The target is a tetratricopeptide repeat domain protein from Aquificota: MSDRIDMLKKALEKDPENPLGLYGLGMEYMKMGNFEDAIVYLKKYLSVYDDQGAGYRALAQCYVKLGDIEKAIEAYERGIEQAKKYKHASMEKEFSQEIEILKGKIGKN

The starting binder is a nanobody, numbered sequentially along its chain: QWQLVESGGGLVQAGGSLRLSCTASGFTISNLAVGWYRQTAGNEREWVAFIIFRDTIIYADSVKGRFTISRDNAKNTVYLQMNSLKPEDTAVYYCAAIDYFSEGGIDYWGQGTPVTVSS

Predicted structure:
């Protein structure tokens, strides 16, 4: 377990719903390739913070790495909702393109 | 370009005090995780104290009660007050700022300031 993860977990002991602590842990677990634990913390982050799209991108990337293409598409779709809400046109386009790529993979089993 | 500059390190006798400062330029630290790591010879860097979102302050167990971290947002500066210093606190102290929300995440590091605590 990385020293950074220990630091972020101590932050969550003091403030269990701290969005930076939750998002940070998600990102650290992604860096380690532990996508299952990353998803746990990213979902908690998304439940307590009005994310503008980046958290949904990270969540989708975790699902791609685990081979869960349908959940990856769902996460990108939620990211598009947030990108529209916050007028992030480039992010909306990014997520739409990723969804189309992923839909092609489902059809090619 | 960005920069983190530490100051305040030096030689001090056990039981003494030092105050480290770290000033950022080229970016704002107020919304980042900002704090201090230290590194002893032959070991990996270890976190010491951090301020994170909503001013949540955390300390490593080895320094709790002796060290105090604070921030002055107007000066874009973070401080580490080190009291009751022990020879085991001898290390190079690094200021760090962590921006998880930038694409790919960004770690900012200072050059380090040496602290030597003699017995």
């Amino acid at each position: 377990m990385s020293d950074r993860i220990d630091m972020l977990k101590k932050a969550l002991e003091k403030d269990p719903e701290n969005p930076l602590g939750l998002y940070g842990l998600g990102m650290e677990y992604m860096k380690m390739g532990n996508f299952e634990d990353a998803i746990v913390y990213l979902k908690k982050y998304l439940s307590v913070y009005d994310d503008q799209g980046a958290g949904y991108r990270a969540l989708a990337q975790c699902y791609v790495k685990l081979g869960d293409i349908e959940k990856a598409i769902e996460a990108y779709e939620r990211g598009i909702e947030q990108a529209k809400k916050y007028k992030h046109a480039s992010m909306e386009k990014e997520f739409s393109q990723e969804i189309e790529i992923l839909k092609g993979k489902i059809g090619k089993n | 370009q960005w920069q983190l500059v530490e100051s305040g390190g030096g030689l001090v006798q056990a039981g003494g005090s030092l105050r480290l400062s770290c000033t950022a330029s080229g970016f704002t630290i107020s919304n980042l995780a900002v704090g201090w790591y230290r590194q002893t010879a032959g070991n990996e860097r270890e976190w010491v104290a951090f301020i994170i979102f909503r001013d949540t302050i955390i300390y490593a167990d080895s320094v709790k009660g002796r060290f105090t971290i604070s921030r002055d947002n107007a000066k874009n500066t973070v401080y580490l007050q080190m009291n009751s210093l022990k020879p085991e606190d001898t290390a190079v102290y690094y200021c760090a700022a962590i921006d998880y929300f930038s694409e790919g995440g960004i770690d900012y590091w200072g050059q380090g300031t040496p602290v030597t605590v003699s017995s």

Nothing here is measured, as every structure and every effect on binding comes from a computational prediction.

We begin with A33V/F101W, which is expected to enhance affinity. In the binder's CDR1, Ala33 only grazes target Leu20, whereas valine sits against both Leu20 and Met7. In CDR3, Trp101 keeps the phenylalanine's contacts with target Tyr23 and Tyr45 and adds Leu20 and Tyr49. Both replacements plausibly cover more nonpolar surface, though we cannot divide the credit. This variant becomes the parent, the design on which further replacements are made.

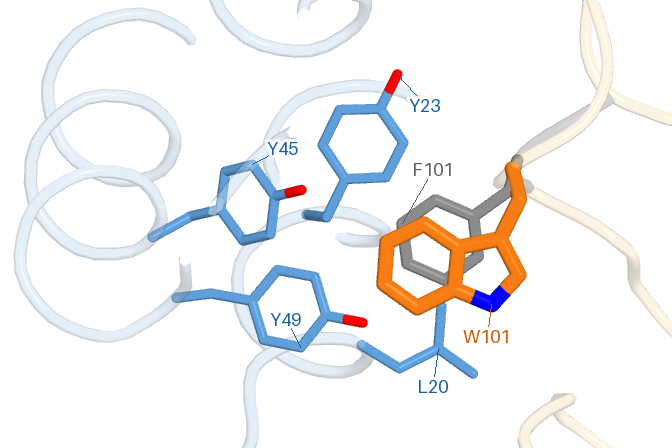
F101W is shown with the old side chain in gray, the new one in orange, and target Leu20, Tyr23, Tyr45 and Tyr49 in blue. Each close-up shows one of several predicted models, with close polar atoms joined by dashes; the description keeps to bonds found in a majority of the models.

With N31D/F53L/D107Y, computed binding goes down. Binder position 31 stays peripheral, and Leu53 meets target Pro19 and Leu20 as the phenylalanine does. Binder Asp107, however, has a salt bridge to target Arg4, which tyrosine trades for simple contact and hydrogen bonds to target Glu28 and Lys31. The lost charge pair may matter more than those gains, and we keep the parent.

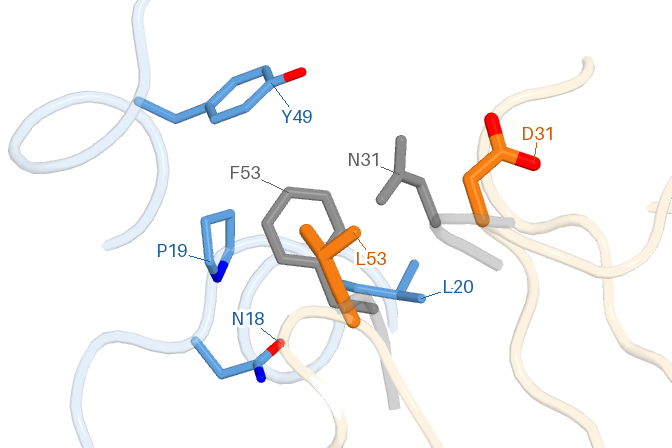
F53L and N31D are shown with target Asn18, Pro19, Leu20 and Tyr49.

The CDR2 variant F50Y/T56V is inferior by the score. Either ring at binder position 50 rests on target Met7. Binder Thr56 hydrogen-bonds to Asp15 and Asn18 in a target loop, and valine, similar in shape but lacking the hydroxyl, keeps the packing and loses both bonds. Leaving those polar groups without their partner is a likely cost.

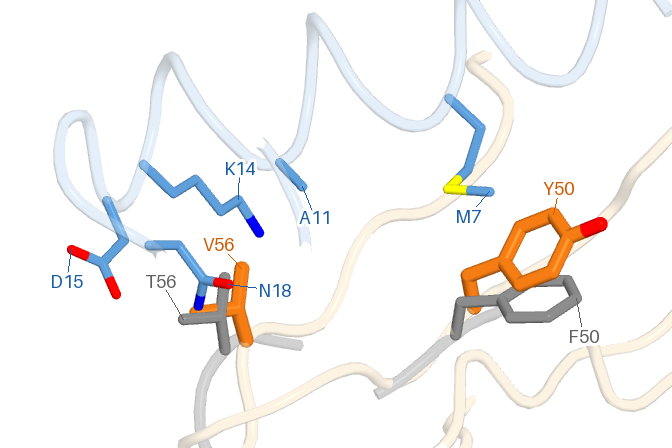
T56V and F50Y appear beside target Met7, Ala11, Lys14, Asp15 and Asn18.

Next comes V33F/G104P, which is expected to reduce affinity. Binder Phe33 adds target Leu8 to the valine's contacts, while position 104 makes no lasting contact as either residue. New polar contacts form with target Arg4 and Arg57, but binder Ile52 loses its backbone hydrogen bond to target Asn18, and binder Thr56 its packing against Ala11 and Asp15. The large ring may displace CDR2, or the proline may constrain CDR3.

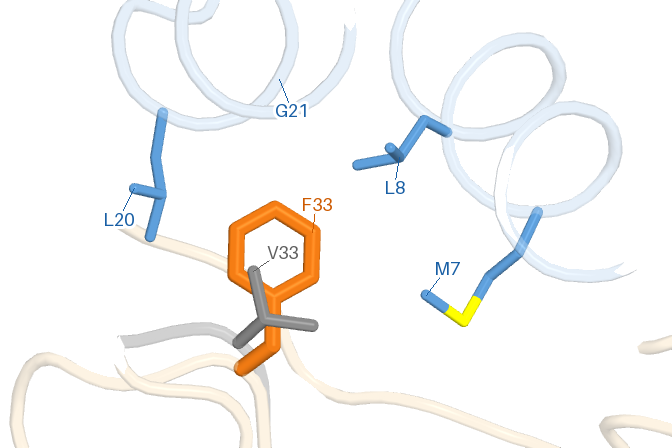
V33F is drawn among target Met7, Leu8, Leu20 and Gly21.

For I58K/Y100D, computed binding drops sharply. In the parent, binder Ile58 lies against target Met7, Lys10 and Ala11. Binder Tyr100 nestles among target Leu8, Leu20, Tyr23, Gly24 and Met27 and hydrogen-bonds to Glu28. The variant cannot be placed reliably on the target, so we have no new contacts to inspect. Both replacements bring a charge to largely nonpolar surroundings, where shedding water is presumably costly.

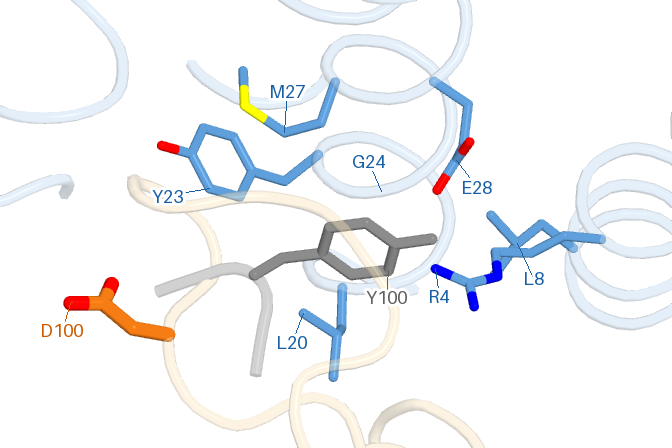
Y100D is laid onto the parent's pose, with target Arg4, Leu8, Leu20, Tyr23, Gly24, Met27 and Glu28.

L32T/I58L is inferior to the parent by the score. Binder position 32 just brushes target Leu20 before and after. Leu58 keeps the isoleucine's partners and adds target Lys14, but the binder's framework Trp47 loses its hydrogen bond to target Asp6. Leucine branches farther from the backbone than isoleucine, and that shape may seat less well against this helix.

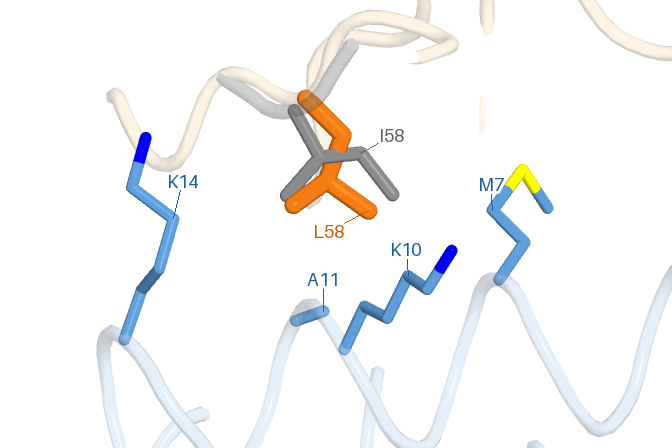
I58L faces target Met7, Lys10, Ala11 and Lys14.

Now take V33L/I52F/I98L, for which computed binding falls. Binder Leu33 makes only glancing contact where valine is snug against target Met7 and Leu20, and Leu98 stays on target Arg4. Phe52 reaches target Leu8 and Gly21, while binder Thr56 loses contact with Ala11 and its hydrogen bond to Asn18. All three side chains remain hydrophobic, so the difficulty is probably one of shape.

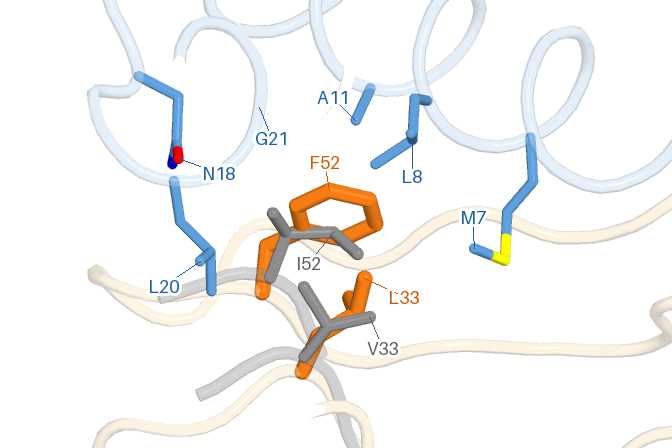
I52F and V33L are shown with target Met7, Leu8, Ala11, Asn18, Leu20 and Gly21.

The pair L32F/Y59R is expected to reduce affinity greatly. Binder positions 32 and 59 only skim target Leu20 and Lys10, respectively, in both parent and variant, and elsewhere binder Thr56 loses its packing against target Asp15. An arginine near that lysine could be unfavorable, but the contacts do not explain so large a drop.

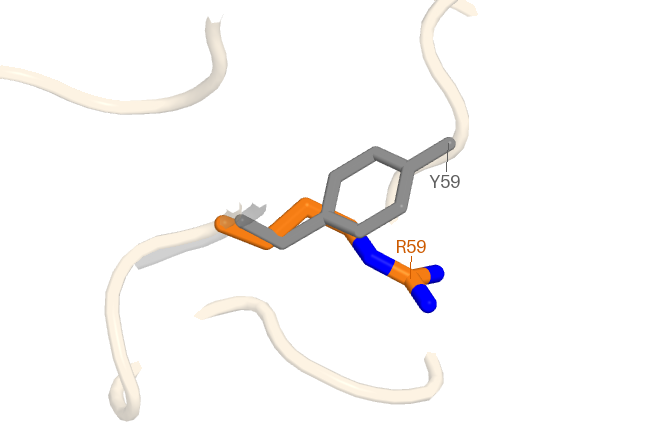
Y59R is shown with no target residue close enough to be drawn.

With I52F/F53M, computed binding is essentially unchanged. Binder Phe52 keeps target Ala11 and adds Leu8, Leu20 and Gly21, while Met53 keeps Pro19 and Leu20 and adds Tyr49. The backbone hydrogen bond to target Asn18 passes from position 52 to 53, and binder Thr56 loses contact with Ala11. This part of CDR2 seems to accept another hydrophobic combination without profiting from the extra contacts, so the parent stays.

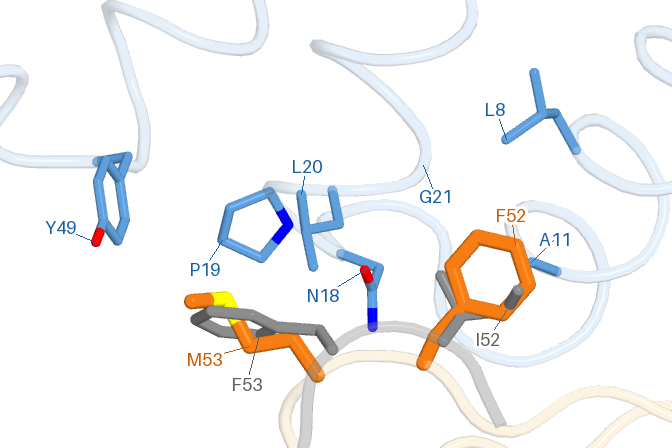
I52F and F53M appear with target Leu8, Ala11, Asn18, Pro19, Leu20, Gly21 and Tyr49.

We turn to V33A/I58V/I98F, which is superior by the score. Binder position 33 returns to alanine, keeping target Leu20 and giving up Met7. Phe98 now reaches that methionine while retaining the isoleucine's contact with target Arg4. The smaller Val58 still meets target Met7, Lys10 and Ala11, and binder Ile52 settles against Asn18 and Leu20. Perhaps the smaller side chains make room for the ring, although no replacement is isolated. This is our new parent, carrying I58V/I98F/F101W relative to the start.

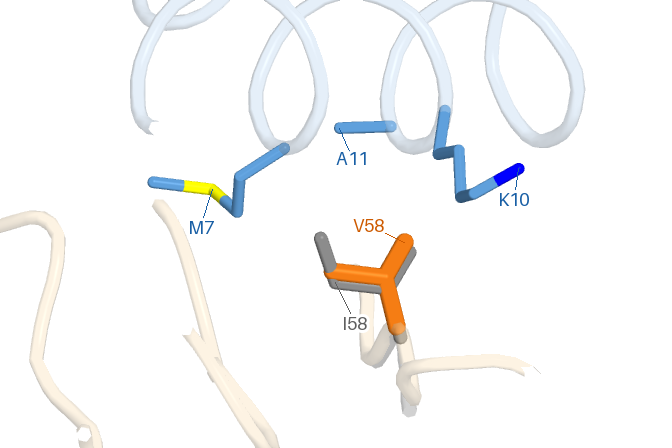
I58V is drawn against target Met7, Lys10 and Ala11.

On this parent, F50D/R54G/Y100M sends computed binding far down, and no dependable complex emerges. It removes the binder's Phe50 ring from target Met7, Arg54 from target Pro19, and Tyr100 from a site where it now hydrogen-bonds to both Arg4 and Glu28. A charge beside methionine, a more flexible loop and the loss of the tyrosine could each contribute.

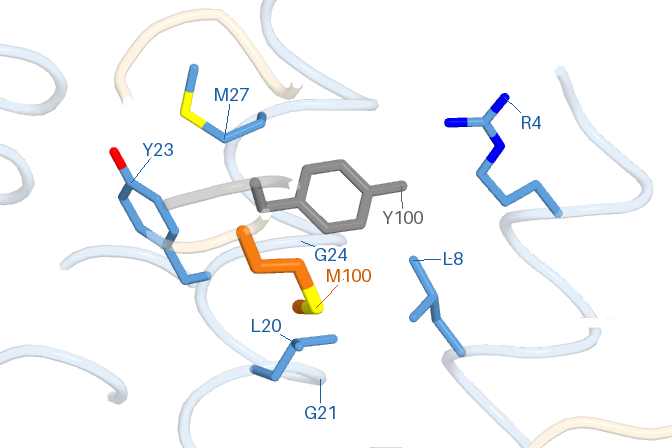
Y100M is laid onto the parent's pose, with target Arg4, Leu8, Leu20, Gly21, Tyr23, Gly24 and Met27.

F98Q/W101G is far inferior by the score. In the parent, binder Phe98 covers target Arg4 and Met7, and Trp101 covers target Pro19, Leu20, Tyr23 and Tyr45. The variant's position on the target is too uncertain to give contacts. Glutamine is polar and glycine has no side chain, so CDR3 probably loses much of its hydrophobic grip.

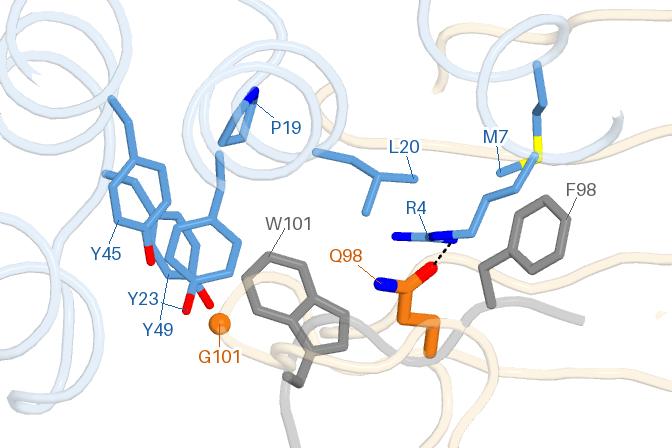
W101G and F98Q are shown with target Arg4, Met7, Pro19, Leu20, Tyr23, Tyr45 and Tyr49.

From V58L/D107E we expect a large reduction in affinity. Binder Leu58 keeps target Met7 and Ala11 but loses the valine's contact with Lys10. Glu107 preserves the salt bridge to target Arg4 and adds another to Lys31. Meanwhile, binder Ile52 slips off target Asn18, and binder Thr56 loses Ala11 and its hydrogen bond to Asp15. Leucine at 58 again accompanies a decline, suggesting a misfit that extra salt bridges cannot offset, though the longer acid may share the blame.

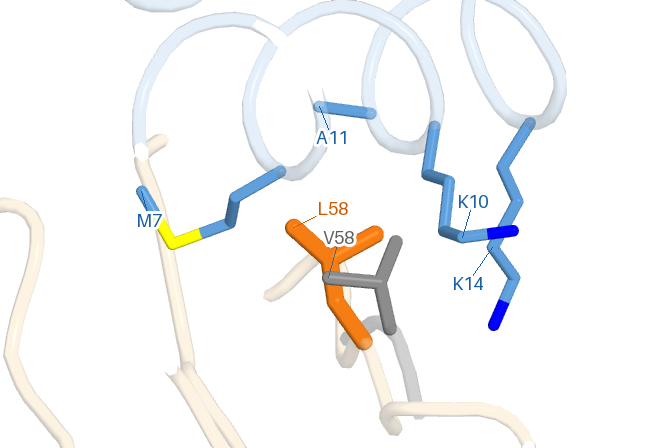
V58L appears beside target Met7, Lys10, Ala11 and Lys14.

With I52L/F98Q/Y100F, computed binding falls steeply. Binder Phe100 retains only target Leu20 from the tyrosine's broad site and makes neither of its hydrogen bonds. Gln98 hydrogen-bonds to target Arg4 but leaves Met7, and Leu52 hardly reaches the target, where isoleucine meets Ala11, Asn18 and Leu20. The tyrosine's hydroxyl may help hold its ring in place, but all three sites change together.

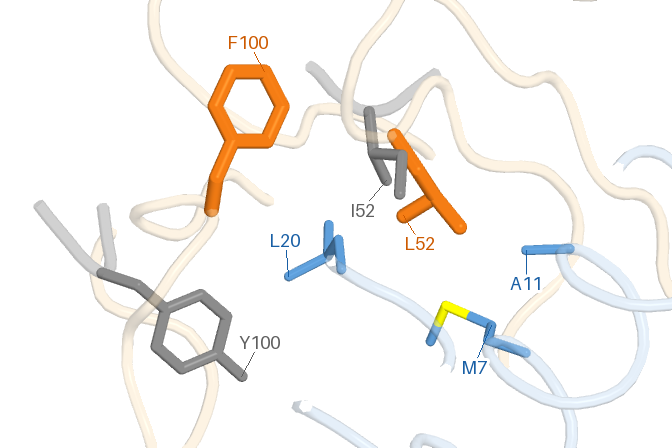
Y100F and I52L are shown with the parent laid onto the variant's pose, beside target Met7, Ala11 and Leu20.

The variant F50L/Y100K/W101R is much inferior by the score, and the prediction gives it no trustworthy binding position. The binder gives up the ring against target Met7 and both rings around target Leu20 and Tyr23. Lysine could in principle pair with target Glu28, but flexible, charged side chains are probably poor substitutes on this mostly nonpolar surface.

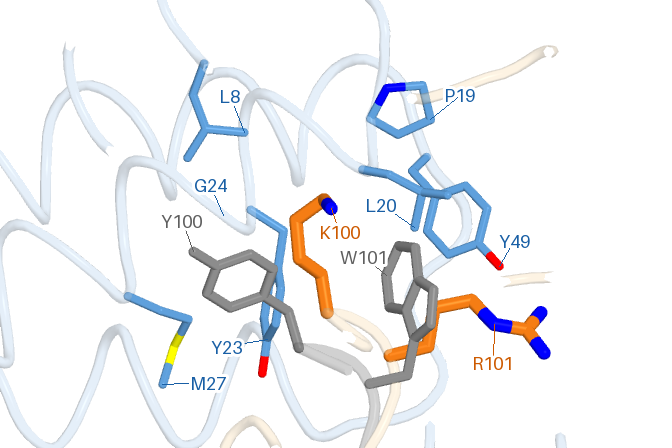
Y100K and W101R are drawn with target Leu8, Pro19, Leu20, Tyr23, Gly24, Met27 and Tyr49.

I52L/W101F is expected to reduce affinity. Binder Leu52 keeps target Ala11 and Leu20 but loses Asn18, and Phe101 keeps target Leu20, Tyr23 and Tyr45 but loses Pro19. Neighboring contacts thin out too, including that of binder Tyr100 with target Leu8. This agrees with our first variant in suggesting that tryptophan fills the site better than phenylalanine, although neither comparison tests it alone.

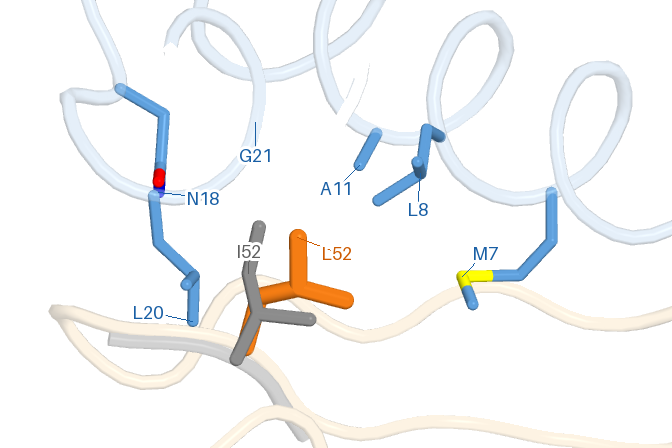
I52L is shown among target Met7, Leu8, Ala11, Asn18, Leu20 and Gly21.

For F50V/R54F/T56Y, computed binding goes down a long way. Binder Val50 and Phe54 still touch target Met7 and Pro19, respectively. Tyr56 exchanges the threonine's hydrogen bonds to target Asp15 and Asn18 for one to the backbone of Lys14. Binder Ile52 loses Ala11 and Asn18, and binder Lys64 comes close to the like charge of target Lys10. As with valine at 56, losing the short hydroxyl side chain is a plausible part of the cost.

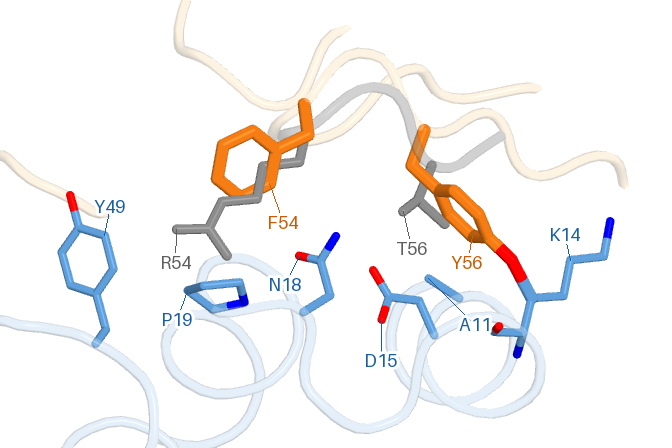
T56Y and R54F appear with target Ala11, Lys14, Asp15, Asn18, Pro19 and Tyr49.

Then F53W/V58W is expected to reduce affinity substantially. Binder Trp53 makes the same contacts as the phenylalanine, but Trp58 touches only target Lys10, losing Met7 and Ala11. Binder Trp47 also loses its hydrogen bonds to target Asp3 and Asp6. The likelier culprit is position 58, where a bulky ring may prop the binder away from the helix.

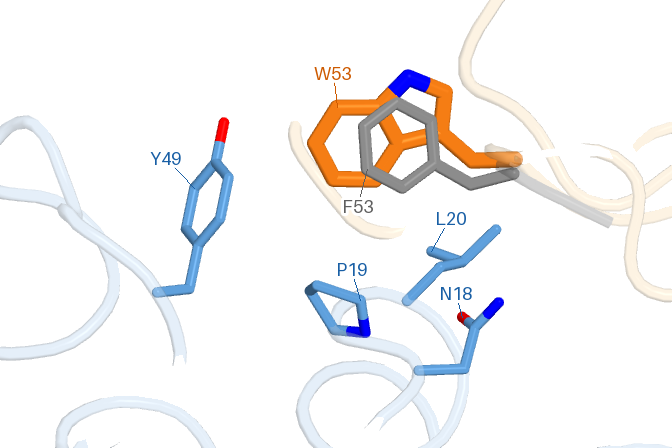
F53W is drawn beside target Asn18, Pro19, Leu20 and Tyr49.

F98S/Y100F is far inferior to the parent by the score, and the binder shifts on the target. Its Ser98 has no stable contact where phenylalanine covers target Arg4 and Met7. Phe100 meets only target Arg4 and Leu8, with a backbone hydrogen bond to the arginine, and the bond to Glu28 is gone. Once more, removing the ring at 98 together with the hydroxyl at 100 seems to unseat CDR3, and we cannot separate their effects.

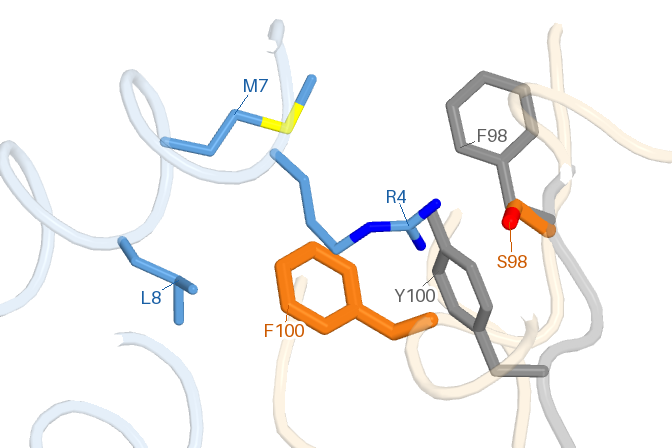
Y100F and F98S are shown with the parent laid onto the variant's pose, beside target Arg4, Met7 and Leu8.

The best design overall is therefore the parent carrying I58V/I98F/F101W, with the original alanine at position 33. It is far superior to the start by the score, and its interface is predicted with confidence.

Its sequence is: QWQLVESGGGLVQAGGSLRLSCTASGFTISNLAVGWYRQTAGNEREWVAFIIFRDTIVYADSVKGRFTISRDNAKNTVYLQMNSLKPEDTAVYYCAAFDYWSEGGIDYWGQGTPVTVSS

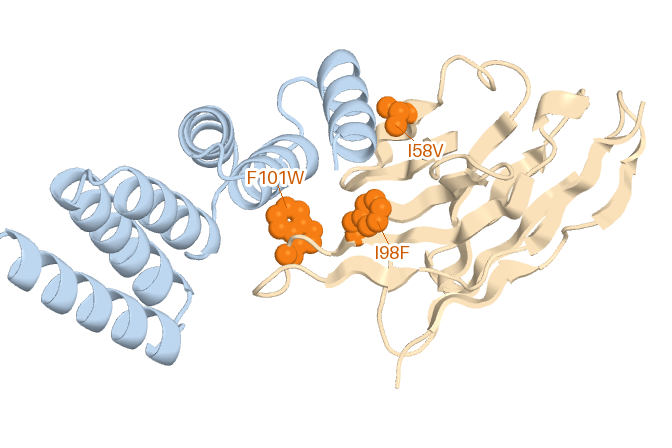
The whole final complex is shown with the target in pale blue, the binder in pale orange, and the side chains that differ from the start as orange spheres.

So what does this target want from a binder? The predictions favor aromatic side chains in CDR3 against its helices: Phe98 over target Arg4 and Met7, Tyr100 among target Leu8, Leu20, Tyr23, Gly24 and Met27, and Trp101 against target Pro19, Leu20, Tyr23 and Tyr45. Tyrosine appears to suit position 100 because it combines that packing with hydrogen bonds to target Arg4 and Glu28.

Around these rings, the predictions favor hydrophobic side chains of modest size, with alanine at binder position 33 alongside Phe98, isoleucine at 52, and a compact, beta-branched residue such as valine at 58. Binder Phe50 and Trp47 cover target Met7, and Phe53 covers target Pro19 and Leu20, although phenylalanine at 52 paired with methionine at 53 does about as well. Polar contacts complete the modelled interface. Binder Thr56 hydrogen-bonds to target Asp15 and Asn18, binder Trp47 to target Asp3 and Asp6, and binder Glu103 and Asp107 pair with target Arg57 and Arg4, respectively.

The predictions disfavor variants that put charges at binder positions 50, 58, 100 or 101, strip the CDR3 rings, place leucine or tryptophan at 58, or give up the hydrogen bonds of Thr56. Since every variant combines replacements, these preferences are inferences. Together they suggest that predicted affinity depends more on a close fit over the target's Met7 and Leu20 surface, with its polar rim satisfied, than on simply adding contacts.